# Nanobody design against a YciI family protein

The target was a YciI family protein from Mucilaginibacter, or possibly one domain of it.

Target sequence: MQYIVTGYDFTDEGAVQRRLNVRPHHLDFARATKAAGNLISAAAILNEEGNAVGSVMFLQFETEEELNAWKSAEPYVTQGVWETVDVKPARVADL

Starting nanobody, numbered sequentially along the chain: QVQLVESGGGSVQAGGSLRLSCVASGDTDSVYAYGWFRQAPGKEREGVAALFGFPGVTYYADSVKGRFTVSLDNAKNTVYLQMNSLKPEDTALYYCAAQKPLNFKLLRPSAYDYWGQGTQVTVSA

This is the structural model for those sequences.
Amino acid sequence: MQYIVTGYDFTDEGAVQRRLNVRPHHLDFARATKAAGNLISAAAILNEEGNAVGSVMFLQFETEEELNAWKSAEPYVTQGVWETVDVKPARVADL
Amino acid sequence: QVQLVESGGGSVQAGGSLRLSCVASGDTDSVYAYGWFRQAPGKEREGVAALFGFPGVTYYADSVKGRFTVSLDNAKNTVYLQMNSLKPEDTALYYCAAQKPLNFKLLRPSAYDYWGQGTQVTVSA
């Protein structure tokens, strides 16, 4: 099953610096997730000023339990970068 | 390049408790999960418990939920399995395993790359 996962950052005064501090860990985990075959693509969501305010990730897992394991370990979740996480089942176009 | 050494196995009466230890050494900084597996005579190796990610989330087979607890002491690089309310059906050779390439199938033996030699747990009626 494929998923669109959208994380929306917190908006408190520390949120931007927290995303910057956690980003190396997030990227390491994302690279490992891609090497495992579970990450299709990812992007930062930018505001009008070009600053990151969220993330979108295209993921794939055989079971919802695997998706939940990923979510439990994602550094932007565990270290409070994303305030909310939206999960939608998806069919990623084969381009 | 990860070595795992289990200890703490033994014989106990049904209803008793044991704590297994697994000391991990070598290149442990890139381990994504530690798991406990068991194999009874004539049966396939099955997942018992896993600790995944950082700071670590725990997973358990249904047959051991509420009775077993997996934990990690980072300072000692030691993974524990606390086994309470033991039953004769828990009798098996218990293995510690470590996962370096990330794999989200946390209770599947095929998701783990490094294995210890095992420690025997025997639970008598």

All structures and outcomes described here were predicted by computation, and none was measured in an experiment.

## CDR2 and the target helix around S72

Trial 1 made the binder swaps F52->W and V57->T, and predicted affinity rose. In CDR2, F52 had rested on the target's helical residues A69 and A73. Tryptophan kept those contacts and added a hydrogen bond to target S72, a plausible benefit of a ring that carries an NH donor. T57 only grazed S72, where valine had packed, while binder F54 gained contact with A73. This design became the reference, the best so far and the basis for further swaps.

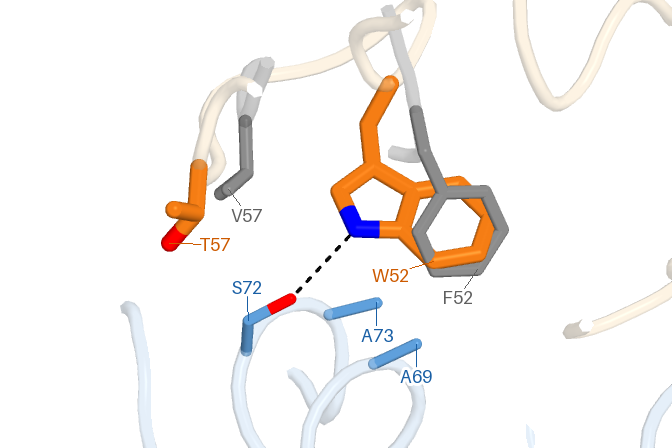
Binder swaps F52->W and V57->T near target A69, S72 and A73, with old side chains gray, new ones orange and target residues blue. Throughout, dashed lines are the polar contacts of just the one model drawn; the discussion ignores those that don't recur across predictions.

## The CDR3 site and its neighbors

Trial 2 combined Y32->R, Y59->R, L102->I and F104->Y, and gave much lower predicted affinity. In the reference, binder Y32 in CDR1 lay against target A32, and binder Y59 in CDR2 contacted A69 and S72. In CDR3, L102 covered target F29, A32 and T33, while F104 sat among target F29, T33, N38, F61, E66, A69 and W70. The variant could not be placed reliably, so its contacts were unknown.

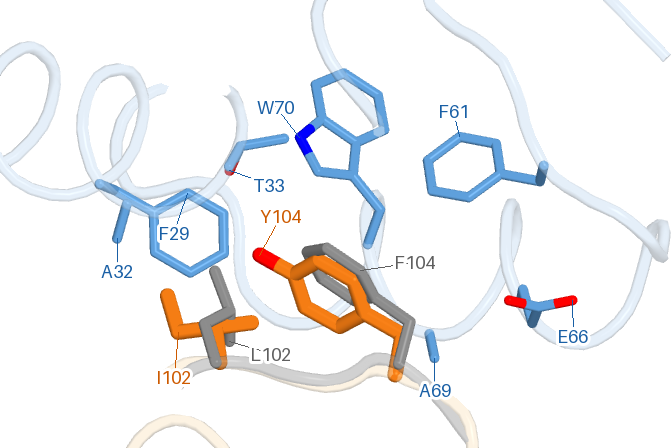
Binder swaps F104->Y and L102->I, overlaid on the reference pose near target F29, T33, F61 and W70.

In trial 3, Y32->S and K105->H lowered predicted affinity sharply. The small serine lost tyrosine's contact with target A32, and binder L102 lost target T33. Binder K105, in CDR3, had formed salt bridges with target E62 and E66, whereas histidine offered only a hydrogen bond and packing at E66. Being shorter and mostly neutral, histidine was probably a poor partner for this acidic patch.

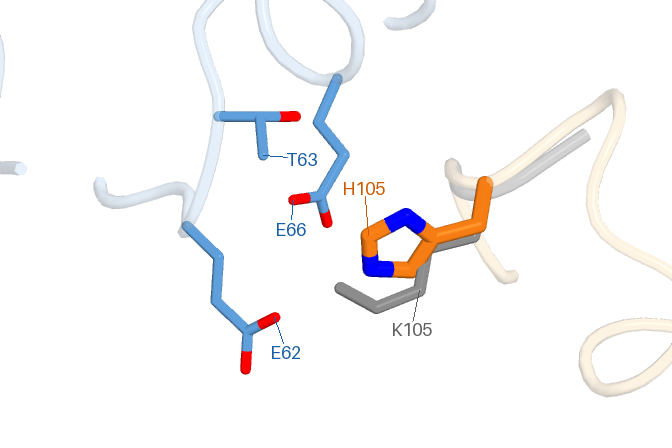
Binder swap K105->H beside target E62, T63 and E66.

Trial 4 introduced W52->F, T57->V, L102->F and K105->L. Predicted affinity was far lower. Back at binder position 52, phenylalanine met target F29 and A73 but could not hydrogen-bond to S72, and V57 shifted to A73, which binder F54 no longer reached. F102 merely brushed target A32 and A36, and L105 touched E66 without any charge pairing. A new salt bridge from binder R108 to target E65 apparently did not compensate.

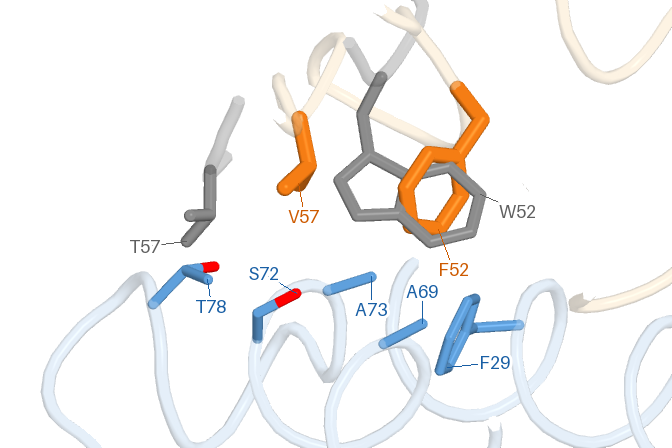
Binder swaps W52->F and T57->V near target F29, A69, S72 and A73.

With F54->T, G56->H, F104->N and K105->N in trial 5, predicted affinity fell steeply. No dependable binding geometry emerged. The CDR2 swaps replaced a ring lying on target A73 and a glycine skimming S72. The asparagines removed both the central ring and the neighboring positive charge of CDR3, which may have mattered more, since a small amide can neither fill an aromatic site nor form a salt bridge.

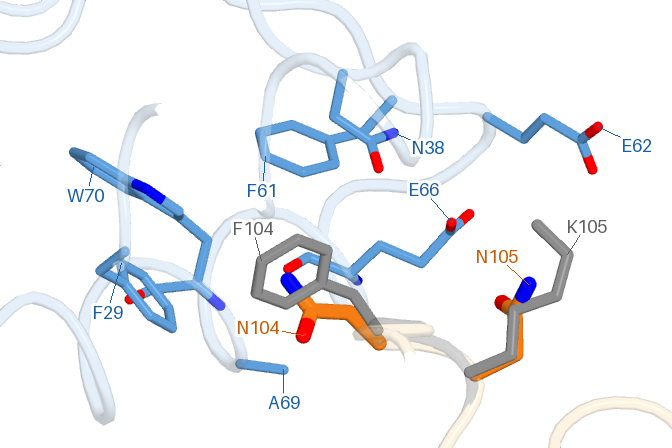
Binder swaps F104->N and K105->N, overlaid on the reference pose near target F61, E62, E66 and W70.

## The CDR2 turn

Trial 6 paired F54->Y with G56->D, and predicted affinity was lower. Binder F54 had touched target A73 and G56 had grazed S72, but neither replacement held a stable contact. Binder W52 did gain a hydrogen bond to the backbone of target A69. Glycine allows turn shapes that other residues find costly, so its loss may have disturbed the loop, although the pair of swaps could not be separated.

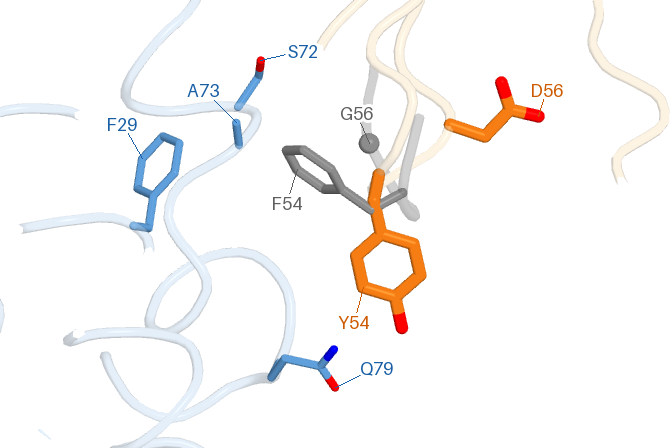
Binder swaps F54->Y and G56->D near target F29, S72, A73 and Q79.

## The aromatic side chains of CDR2 and CDR3

Trial 7, with W52->L and F104->I, produced a large drop in predicted affinity. The model found no convincing arrangement of the complex. Both swaps kept hydrophobic character but removed a flat ring, one from target A69 and A73 and the other from the site lined by F29, F61 and W70. Leucine also lacked a donor for target S72. Hydrophobicity alone seemed insufficient in at least one of these places.

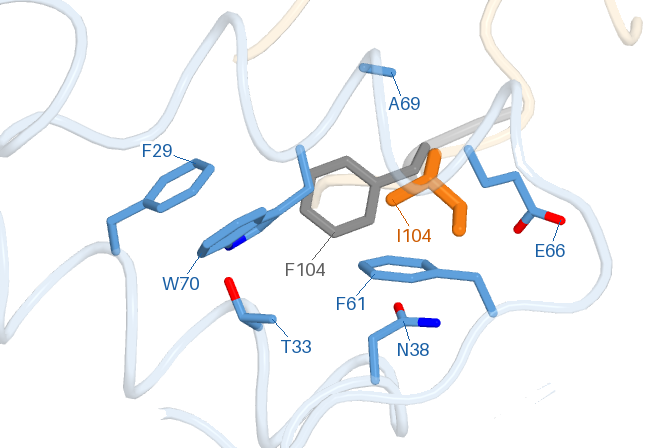
Binder swap F104->I, overlaid on the reference pose among target F29, F61, A69 and W70.

The swaps in trial 8 were W52->F, P101->Y, F104->I and K105->L, and predicted affinity ended up far below the reference. The binder's position was too uncertain to read contacts from it. Binder P101 had made no lasting contact, but the other swaps removed the donor to target S72, the ring beside F61 and W70, and the charge facing E62 and E66. Any of these losses could have contributed.

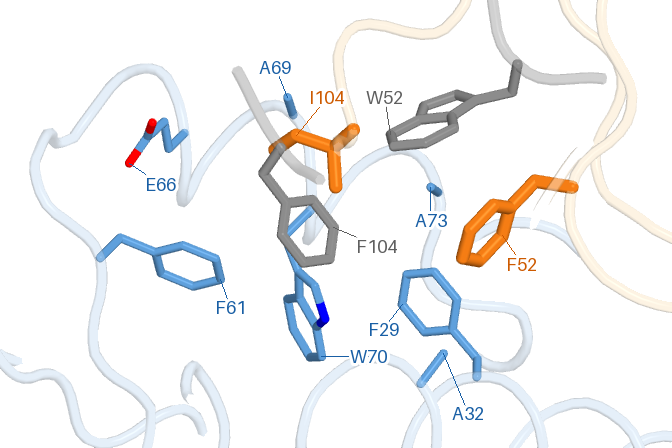
Binder swaps F104->I and W52->F with target F29, F61, A69, W70 and A73.

Trial 9 brought together Y32->H, L102->F, F104->L and K105->Y. Predicted affinity decreased greatly, and no trustworthy complex was obtained. The variant altered the CDR1 ring on target A32, exchanged the leucine and phenylalanine of CDR3, and gave up the lysine's charge. Keeping a ring nearby, at binder position 102 or 105, did not appear to make up for these changes.

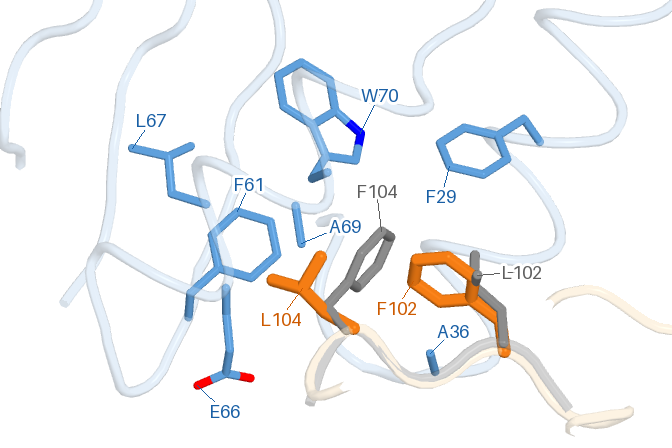
Binder swaps F104->L and L102->F, overlaid on the reference pose near target F29, A36, F61 and W70.

## CDR1 and the edges of the interface

Trial 10 made D29->S, Y32->W, Y59->H and R108->K, and predicted affinity was higher. The broader ring of binder W32 reached target F29 as well as A32. H59 preserved the tyrosine's packing on target A69 and hydrogen bond to S72, while binder positions 29 and 108 had no steady contact before or after. Elsewhere, binder F54 gained target F29, and T57 formed hydrogen bonds with S72, including one between backbones. The added packing and bonding may both have helped. This variant became the reference.

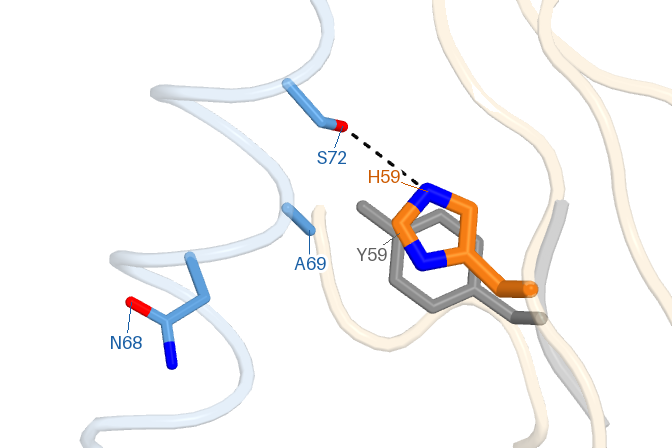
Binder swap Y59->H beside target N68, A69 and S72.

In trial 11, F54->Q, K100->V, P101->V and N103->S raised predicted affinity. None of the new side chains held a contact, so binder position 54 gave up target F29 and A73, showing that its ring was dispensable here. Binder W52 gained packing on target S72 and a hydrogen bond to the A69 backbone, and binder P55 reached target T78. T57 traded its earlier hydrogen bonds for one to the S72 backbone. The benefit was probably indirect, through loop shape, and all four swaps were carried forward.

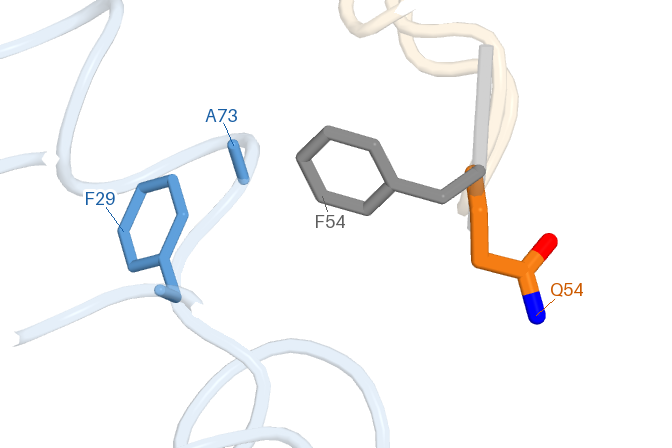
Binder swap F54->Q near target F29 and A73.

## CDR2 from S72 to T78, and its CDR3 partners

Trial 12 tested P55->T, T57->L, H59->Y and F104->Y, which left predicted affinity much lower. Binder T55 still touched target T78, and Y59 matched the histidine's contacts. L57 packed on target S72 but could not donate the threonine's hydrogen bond, and binder W52 lost its packing there. Y104 kept the phenylalanine's neighbors and added a hydrogen bond to target T33. Burying that hydroxyl may have been costly, but the modest contact changes did not fully explain so large a fall.

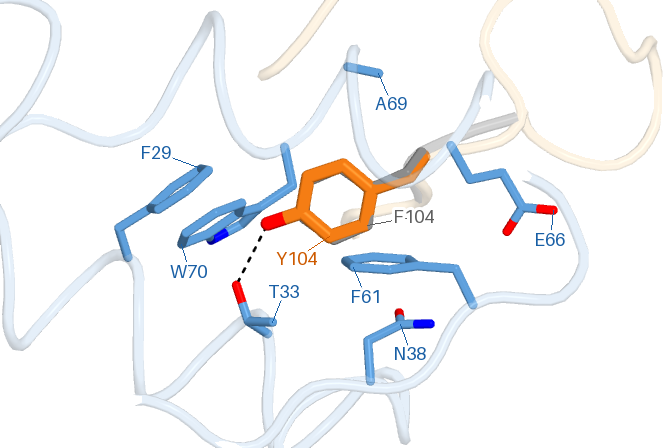
Binder swap F104->Y among target F29, T33, N38, F61 and W70.

For trial 13 the swaps were G53->V and P55->A, and predicted affinity increased. Binder position 53 made no persistent contact either way, and alanine lay against target T78 as proline had. The contacts therefore did not account for the gain. Valine restricts a backbone and removing proline frees it, so CDR2 may have settled into a more suitable shape. Both swaps entered the reference.

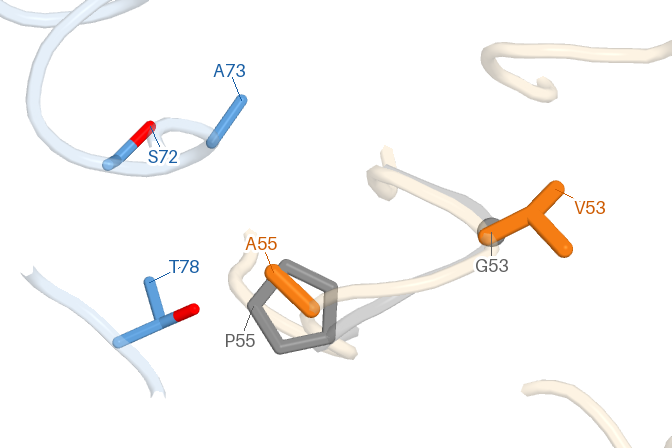
Binder swaps P55->A and G53->V near target S72, A73 and T78.

Trial 14 applied W32->M, W52->M, T57->Y and K105->Y, with a steep decline in predicted affinity. Binder M32 lost target F29 and A32, and M52 retained only A69, without the tryptophan's hydrogen bonds. Y57 spread over target N68, A69 and S72 and hydrogen-bonded to E65. Binder H59 also moved to E65, leaving A69 and S72, while A55 slid from T78 to A73. Y105 touched target E62 and E66 without salt bridges. The new contacts seemed a poor exchange for those lost.

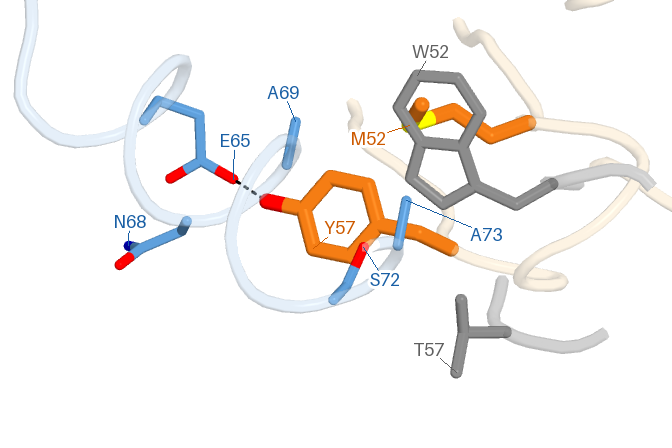
Binder swaps W52->M and T57->Y near target E65, N68, A69, S72 and A73.

After A55->L and T57->D in trial 15, predicted affinity was considerably lower. The larger leucine met target Q79 instead of T78. Aspartate hardly reached target S72 and lost the hydrogen bond to its backbone. A carboxylate cannot donate to a backbone carbonyl as a threonine hydroxyl can, and it is costly to shield from water, which may explain part of the loss.

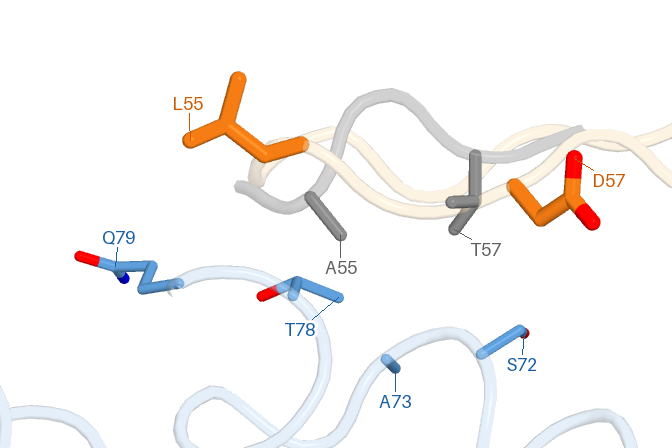
Binder swaps A55->L and T57->D near target S72, A73, T78 and Q79.

## The target surface around F29, F61 and W70

Trial 16 changed L102->I and F104->L, and predicted affinity went down. Binder I102 kept the leucine's contacts with target F29, A32 and T33. L104 still met target N38, F61, E66, A69 and W70, but no longer reached F29 or T33. This suggested that the full phenyl ring was needed to span the site, though a cost from isoleucine's different branching could not be excluded.

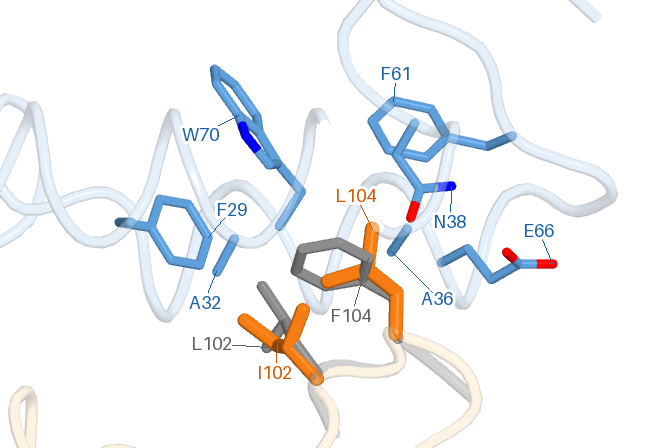
Binder swaps L102->I and F104->L near target F29, A32, N38, F61 and W70.

Trial 17 joined T57->L, L102->Y, F104->L and K105->N, and predicted affinity was far lower. The prediction did not settle on a credible binding mode. Besides shrinking binder position 104, the variant put a bulky ring where leucine had fitted against target F29, A32 and T33. It also removed the hydroxyl facing S72 and the charge facing E62 and E66, so several losses may have added up.

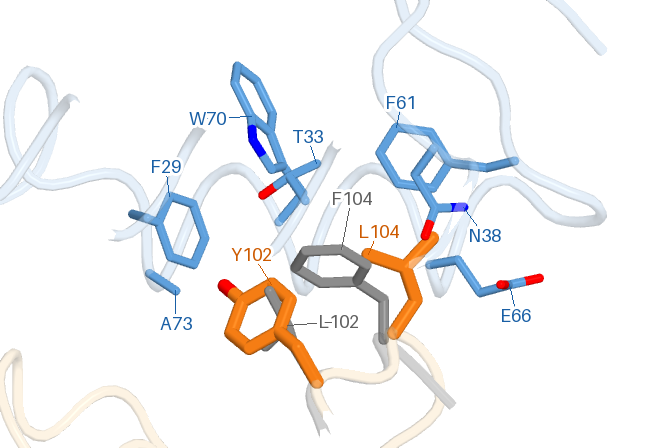
Binder swaps F104->L and L102->Y, overlaid on the reference pose near target F29, T33, F61 and W70.

In trial 18, T57->R and F104->S caused a major fall in predicted affinity. The variant's placement on the target remained unresolved. Serine would have left the site among target F29, F61 and W70 largely empty, and arginine put a long, charged chain where a compact threonine had met S72. Either could have been responsible.

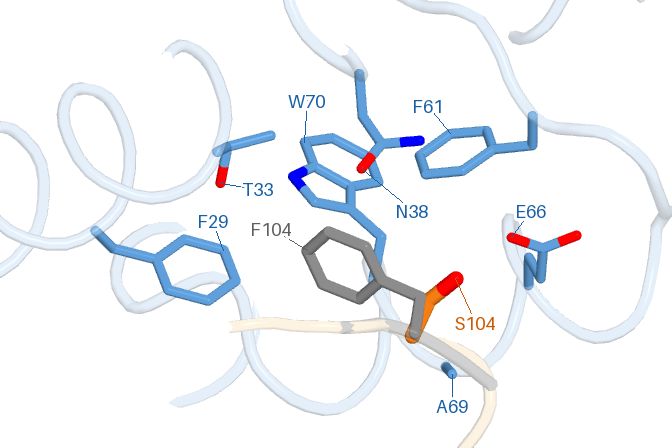
Binder swap F104->S, overlaid on the reference pose among target F29, T33, F61 and W70.

## The whole interface

The best design was that of trial 13, which also carried the swaps of trials 1, 10 and 11. Its predicted affinity was far higher than that of the starting nanobody, and its interface was modelled with confidence.

Final sequence: QVQLVESGGGSVQAGGSLRLSCVASGDTSSVWAYGWFRQAPGKEREGVAALWVQAGTTHYADSVKGRFTVSLDNAKNTVYLQMNSLKPEDTALYYCAAQVVLSFKLLKPSAYDYWGQGTQVTVSA

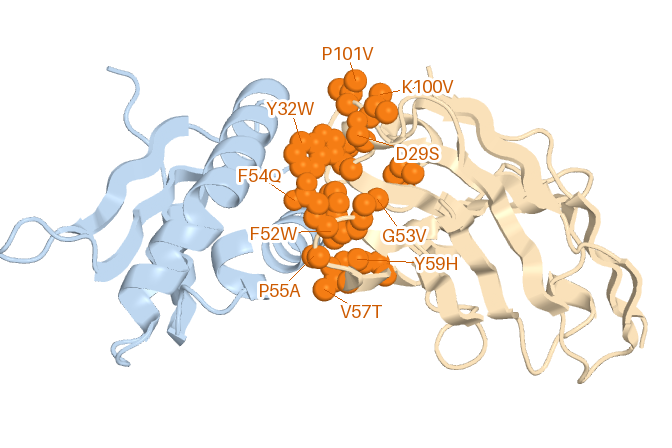
The whole final complex, with the target pale blue, the binder pale orange and side chains that differ from the start as orange spheres.

In CDR3, the predictions favored phenylalanine at binder position 104, spanning target F29, F61 and W70. They favored leucine at 102 against target F29, A32 and T33, and lysine at 105 to pair with E62 and E66. Binder L106, which was never varied, added packing on target A69.

In the other loops, they favored tryptophan at binder position 32, covering target F29 and A32, and at 52, where it combined packing on A69, S72 and A73 with hydrogen bonding. Threonine at 57 and histidine at 59 supplied further hydrogen bonds to target S72, and a small alanine at 55 sufficed against T78.

Because swaps always came in groups, these preferences remained inferences. The predictions argued against smaller or more polar side chains at binder position 104, rings at 102, loss of the charge at 105, removal of either tryptophan, and bulky or charged residues at 57.